# Designing a nanobody against a DUF1033 family protein

The target is a DUF1033 family protein from Jeotgalibacillus.

Target sequence: MWRIVQLKSDAEPWWFLDGWESDIVKEWTFETKKDSFTFYKELMEEQLLKYEKVRVKRGTQSAFWNADEFFFCDDCDEDLQVYHGFILFQQQMPFTKNHMTDDEKRFFDSIFTQQKEA

Starting nanobody, numbered sequentially along its chain: EVQLVESGGGVVQPGGSLRLSCAASGFTLGKYTMYWYRQAAGIERELIASISSDDHERYVKSVKGRFTISRDNSENTMYLQMNSLRAEDTGLYYCAKRRSPEEIKNVPNYEELFYWGQGTLVTVSS

A model of the two together, with the target as the first chain:
Amino acid sequence: MWRIVQLKSDAEPWWFLDGWESDIVKEWTFETKKDSFTFYKELMEEQLLKYEKVRVKRGTQSAFWNADEFFFCDDCDEDLQVYHGFILFQQQMPFTKNHMTDDEKRFFDSIFTQQKEA
Amino acid sequence: EVQLVESGGGVVQPGGSLRLSCAASGFTLGKYTMYWYRQAAGIERELIASISSDDHERYVKSVKGRFTISRDNSENTMYLQMNSLRAEDTGLYYCAKRRSPEEIKNVPNYEELFYWGQGTLVTVSS
């Protein structure tokens, strides 16, 4: 079972701070690796068009943001950056570069090597 | 001017304890989310704990139950109590404050999203 989750959070998805599951806003499930990889690529391509900034860890853990989107705090002095995070799971475990073939590494790296210039 | 100064690092045996301090100036520490990061040799800085302006503490799995983040707003200082230290906890420890969304509009690098101290070295060895 393959799963993609989307988070909306003041932290990037790759930290897995305790309680991070409460930041999940959407998820998709797939029976096959192939379907999950195809969907993940299409999903990331959509985010690359919507957001000006992206950072990726471990090949598949992505954070997207725009500087003009933040969590406002009425009772404190800080605004916190909103991150739209994405994680790809194989069953209960994040699927990362350590678990990839060379072809799979190329597939995921290619999604982000065409990033827009600033 | 935002400044952060870490202290309290040192050499300790496995199973030992240390308490790190982060003295802040140029802002009221209690009104911001504050972070501890650490960096082992050859690895990027990793977040280990945060404390929100509402005193909500969060930890990564590798330190939860062993480390406690706290702060004393009257001293404008944040702390990290580290217990049951292990060899893999060796590294340079940084406190951090995120820059505002306005300040980071055009920064290219992740580390430029924060104000950092200079770090304090923790070595866990027998």

Every structure and binding outcome here comes from computation, and none has been measured.

## CDR1, CDR2 and CDR3

The first design carries Y32H in CDR1 and ranks about level with the start. Histidine lies against the target's D77 and E78 just as tyrosine does, so the smaller ring seems to do the same job. The mutation is not kept.

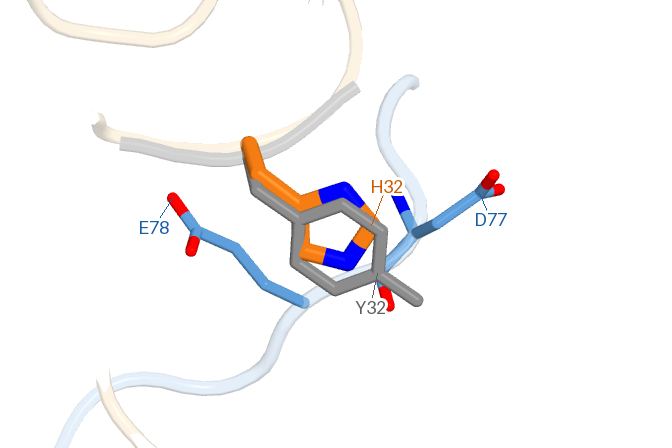
Y32H beside target D77 and E78, with the old side chain gray, the new one orange and target residues blue. Here and below, any dashes link polar atoms that lie close in one sampled model; only those that persist from model to model count as bonds in the text.

R58K, in CDR2, leaves predicted affinity about the same. Both side chains rest on the target's L17, and both offer a hydrocarbon stem with a positive tip, which may explain why they are interchangeable. The start remains the best design so far.

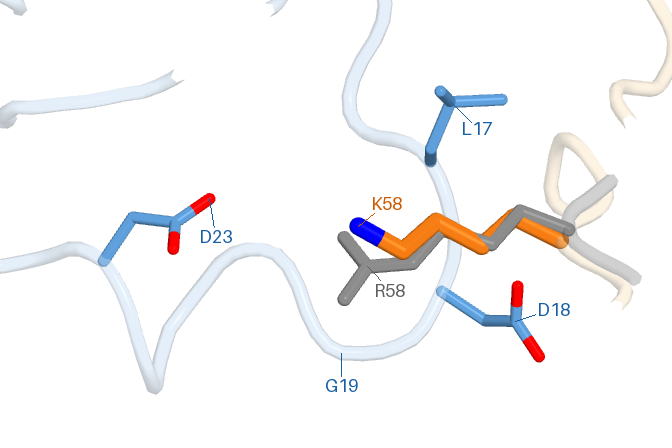
R58K with target L17, D18, G19 and D23.

Pairing Y32R with K105E in CDR3 makes little difference to the ranking. R32 still touches target D77 and E78 and adds a hydrogen bond to the D77 backbone. The binder's K105 only grazes target K53 and A67, and glutamate finds no lasting contact. Neither mutation is carried forward.

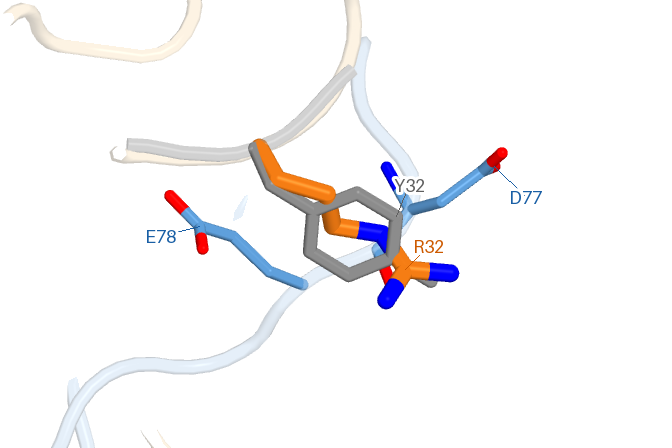
Y32R beside target D77 and E78.

Combining Y32H with P101R in CDR3 gives a design that ranks better. H32 keeps the contacts with target D77 and E78, and R101 lies on target F70 as proline does. Elsewhere, binder K31 gains a hydrogen bond to the target's D75 backbone, while binder V107 loses its backbone hydrogen bond to target K53.

Because Y32H alone is neutral, P101R is the likely source of the gain. Arginine may suit the acidic target residues around F70, such as E69 and D79. With both mutations, this becomes the best design so far.

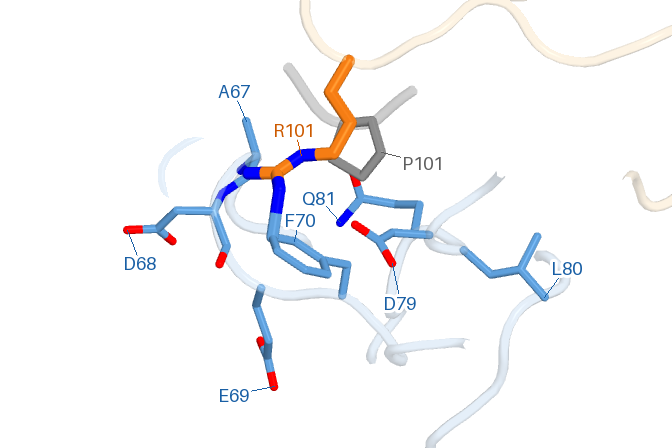
P101R among target residues including E69, F70 and D79.

## Around target L17, D18 and F70

With R58M, predicted affinity is far lower than for the best design so far. Arginine rests on target L17, but the mutant cannot be placed reliably on the target, so its contacts are unknown. Methionine is long and hydrophobic enough to lie against a leucine. Since lysine is tolerated, the missing positive charge is a plausible cause.

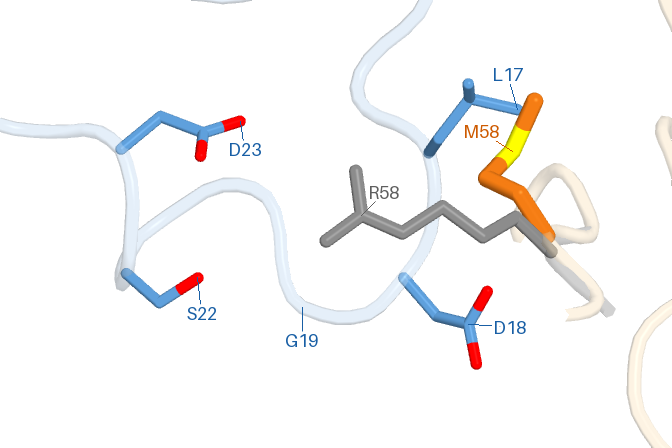
R58M laid onto the earlier design's pose, near target L17, D18 and D23.

The design with Y59D and R101D comes out far behind in the prediction. Before mutation, binder Y59 hydrogen bonds through its backbone to target D18, and R101 touches target F70. Afterward, no dependable complex emerges. Both mutations bring negative charge toward acidic parts of the target, which suggests repulsion, but their effects cannot be separated.

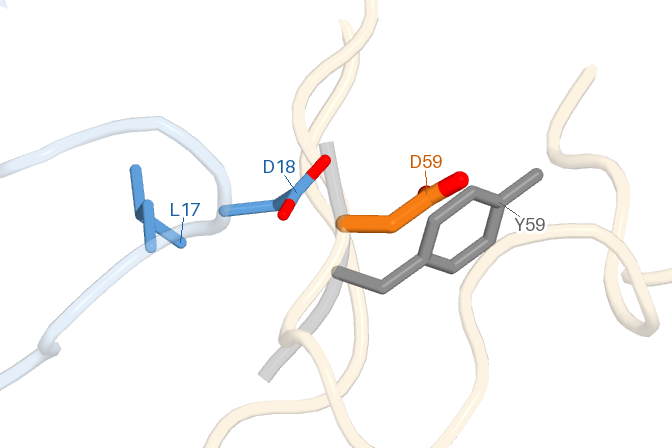
Y59D beside target L17 and D18.

R58E has a strongly negative predicted effect. The arginine that lies on target L17 is gone, and the binder's placement becomes uncertain. Glutamate reverses the charge near target D18 and D23, so the result fits a preference for a positive side chain at position 58.

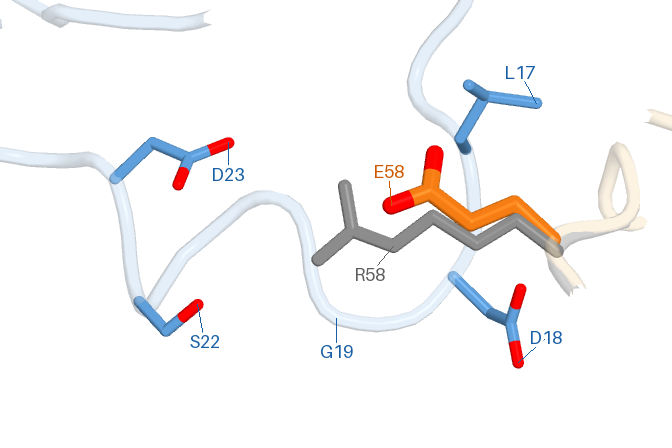
R58E laid onto the earlier design's pose, near target L17, D18 and D23.

S50G in CDR2, made together with R101W, ranks far worse. In the parent, S50 brushes target L17 and R101 meets target F70, while the mutant has no trustworthy pose to compare. Glycine may loosen CDR2, and tryptophan trades charge for bulk. Either could be responsible.

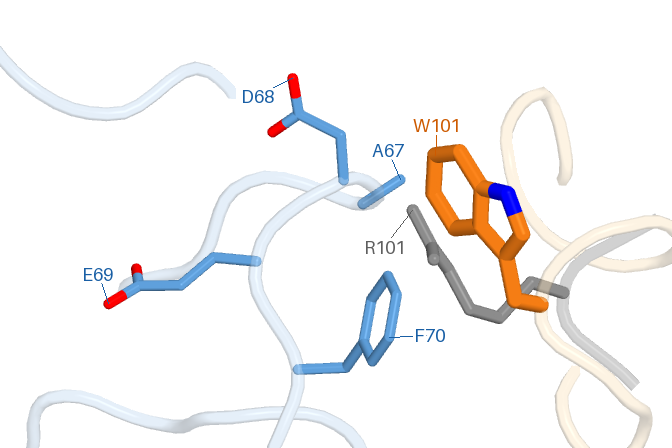
R101W near target A67, D68, E69 and F70.

## CDR1 and CDR2 along the target's acidic loops

T33Y, in CDR1, ranks worse. Threonine hydrogen bonds to target E78 through both its backbone and its hydroxyl. Tyrosine keeps only the backbone bond and reaches target L80. Binder H32 and R58 gain hydrogen bonds to target E78 and the D18 backbone, respectively, while binder K31 loses its bond to target D75. The additions apparently do not make up for a short, well-placed hydroxyl, and T33 stays.

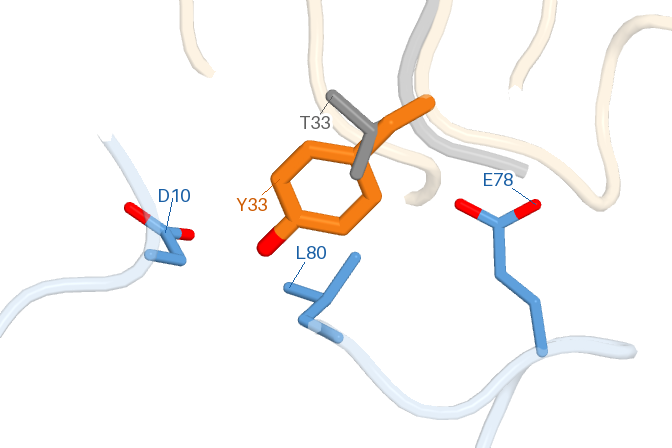
T33Y with target D10, E78 and L80.

Two CDR2 mutations, S53N and R58P, together give much lower predicted affinity. S53 originally skims target C73 and C76, and R58 lies on target L17. The new residues cannot be located with confidence. Proline removes the charge and constrains the backbone, which could be enough, although asparagine may contribute.

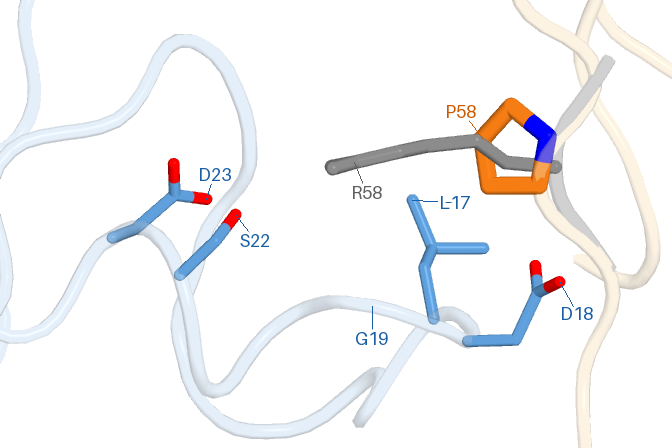
R58P laid onto the earlier design's pose, near target L17, D18 and D23.

K31Y with Y59V comes out far behind in the prediction. Binder K31 touches target C76 and D77 and hydrogen bonds to the backbone at D75 and D77, while binder Y59 holds target D18. The mutant settles into no reliable pose. Backbone hydrogen bonds can in principle survive a mutation, so lost charge or altered loop shape may matter here, but neither position can be singled out.

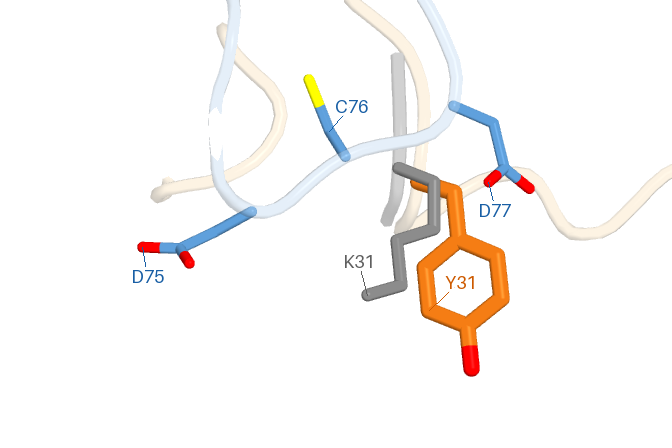
K31Y beside target D75, C76 and D77.

## CDR3 and target K53, W65 and F70

For L113Y in CDR3, predicted affinity is higher. Leucine has no consistent contact with the target, whereas tyrosine lies against target W65 and hydrogen bonds to target K53. It appears to use both of its parts: a ring for the aromatic neighbor and a hydroxyl for the lysine. The best design so far now carries Y32H, P101R and L113Y.

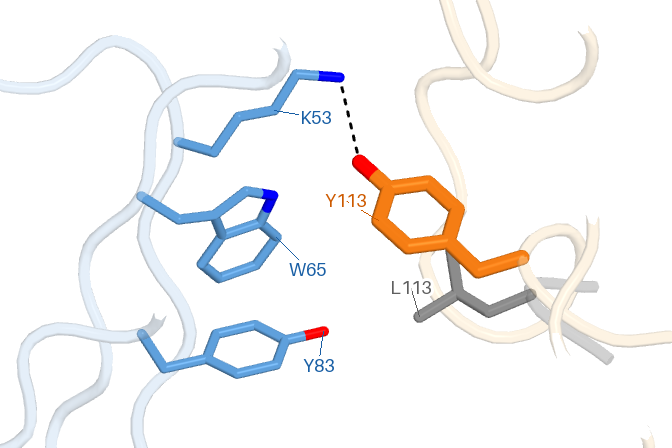
L113Y with target K53, W65 and Y83.

The next design combines K31I and R101N and ranks far worse. K31 lies on target D77 and shares a backbone hydrogen bond with it, but isoleucine hardly reaches it. R101 contacts target F70 and, in the best design so far, forms a salt bridge with target D79. Asparagine makes only glancing contacts.

Nearby, binder R98 gives up its salt bridge with target E12 and picks up target Q81. Removing two positive charges probably weakens the match to this acidic surface, though the share of each is unknown.

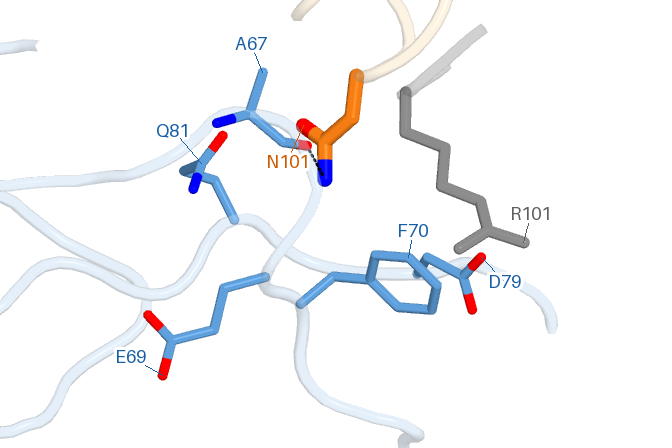
R101N among target residues including F70, D79 and Q81.

## Around target C76 to L80

The predicted effect of H32K with R58Y is strongly negative. The parent has H32 against target D77 and E78 and R58 against target L17, but the mutant's arrangement is unresolved. Position 32 accepts tyrosine, histidine and arginine in earlier designs, so suspicion falls on the loss of R58, although this pair cannot prove it.

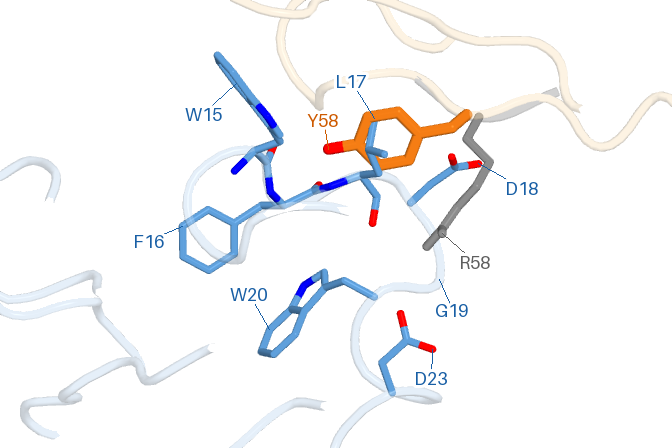
R58Y laid onto the earlier design's pose, near target W15, L17, D18 and D23.

S53A leaves the ranking essentially unchanged. Alanine sits against target C76, which serine only brushes, and binder Y110 gains contact with target W65. The serine hydroxyl seems dispensable, but the added packing brings no clear benefit, so S53 is retained.

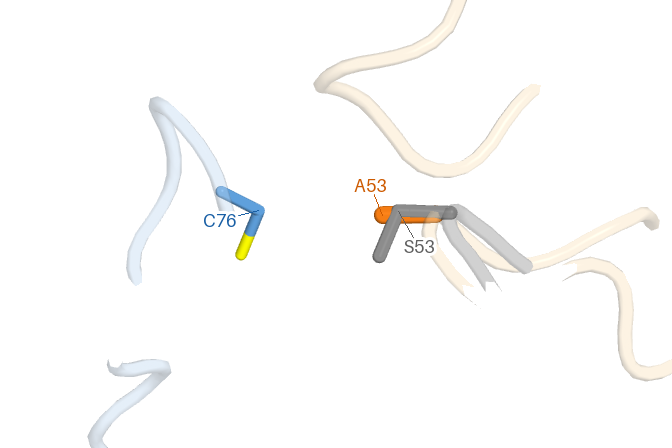
S53A beside target C76.

T33R comes out behind in the prediction. Arginine forms a salt bridge with target D10 and touches target L80, but both of threonine's hydrogen bonds to target E78 disappear. Binder R98 also loses its salt bridge with target E12 and its packing against target Y83. As with tyrosine, a large side chain seems to cost more than it adds, even when its charge suits the target.

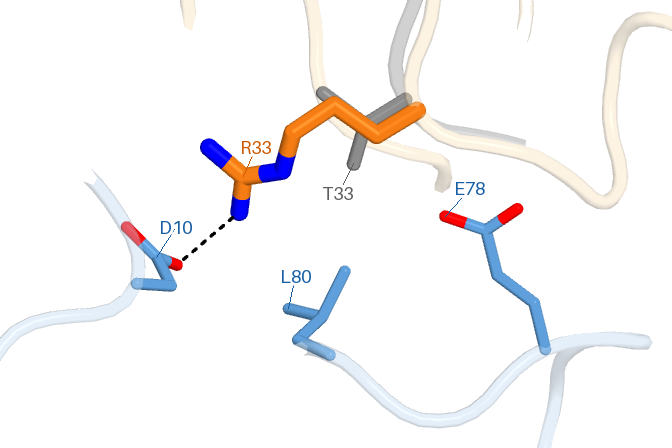
T33R with target D10, E78 and L80.

Predicted affinity is lower when K31Q accompanies R98Y in CDR3. Glutamine loses lysine's backbone hydrogen bond to target D77 and only skims that loop. Y98 keeps a hydrogen bond to target Y83 and lies against target L80 and Q81, but cannot replace the salt bridge with target E12. Binder R101 and Y110 gain some packing, while binder Y37 loses contact with target W15. Lost positive charge is again a plausible cause, at either position, and neither mutation is kept.

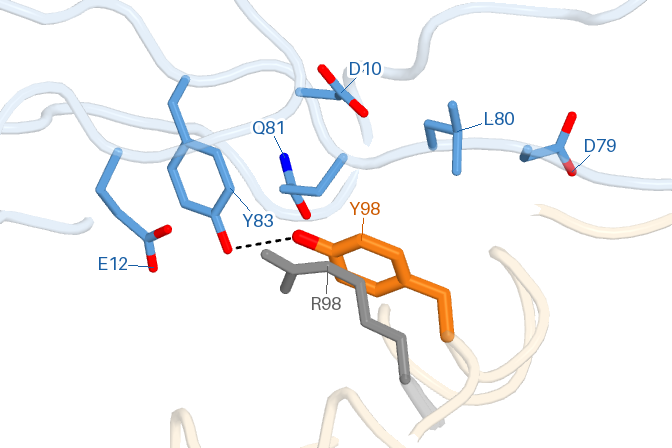
R98Y among target residues including E12, L80, Q81 and Y83.

## The base of CDR2 and target L17

S50V comes out ahead of the best design so far in the prediction. Serine scarcely reaches target L17, whereas valine packs against it, and binder S53 now rests on target C76. A small branched hydrocarbon suits a leucine neighbor and probably extends the nonpolar patch where binder L47 meets target W15 and L17. The mutation is kept.

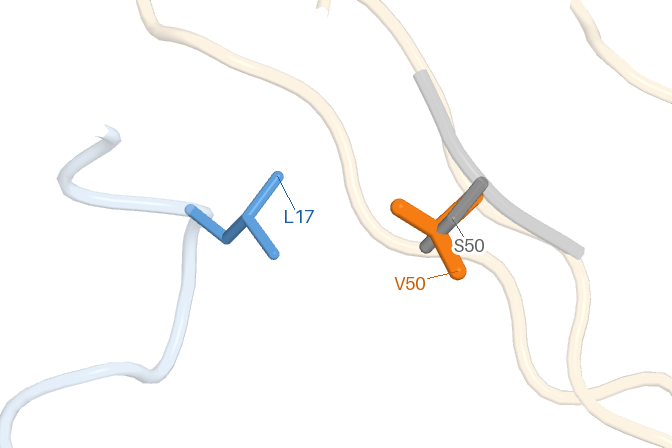
S50V beside target L17.

## The whole interface

The best design overall carries Y32H, S50V, P101R and L113Y. It ranks far better than the start, and its interface is predicted with confidence.

Final sequence: EVQLVESGGGVVQPGGSLRLSCAASGFTLGKHTMYWYRQAAGIERELIAVISSDDHERYVKSVKGRFTISRDNSENTMYLQMNSLRAEDTGLYYCAKRRSREEIKNVPNYEEYFYWGQGTLVTVSS

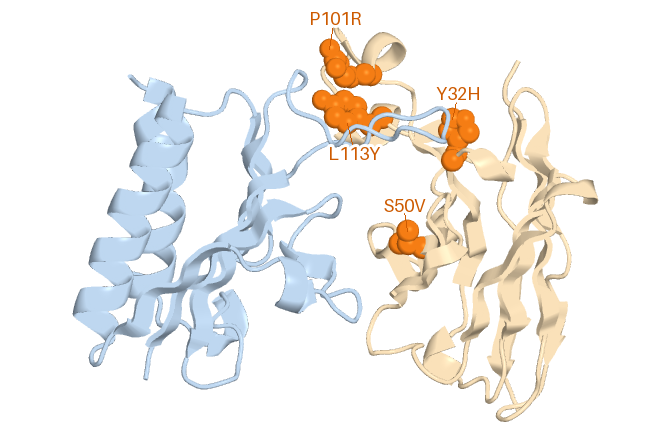
The final complex, with the target pale blue, the binder pale orange and side chains that differ from the start as orange spheres.

The predictions favor a binder that meets this target's acidic loops with well-placed positive charge. The clearest case is position 58, where arginine or lysine serves. In the final model, R58 lies on target L17 and forms a salt bridge with target D10. Arginine is also favored at 101, beside target F70. Keeping K31 against target D77 and R98 against target Y83 looks prudent, though that evidence comes only from paired mutations.

The target's nonpolar residues favor a matching surface: valine at binder position 50 for L17, and tyrosine at 113 for W65, with its hydroxyl reaching K53. Position 33 favors threonine for its hydrogen bonds to target E78, while 32 accepts several side chains and 53 takes serine or alanine. Binder Y37, E46 and L47 cover target W15, Y59 and K64 hold target D18, E44 pairs with target K57, and Y110 bonds to target E12, but none of these is tested alone.

The predictions argue against uncharged or acidic residues at 58, bulky ones at 33, and combinations that strip positive charge from 31, 98 or 101. They also discourage adding a contact at the expense of existing hydrogen bonds to target E78, even when the new contact is a salt bridge.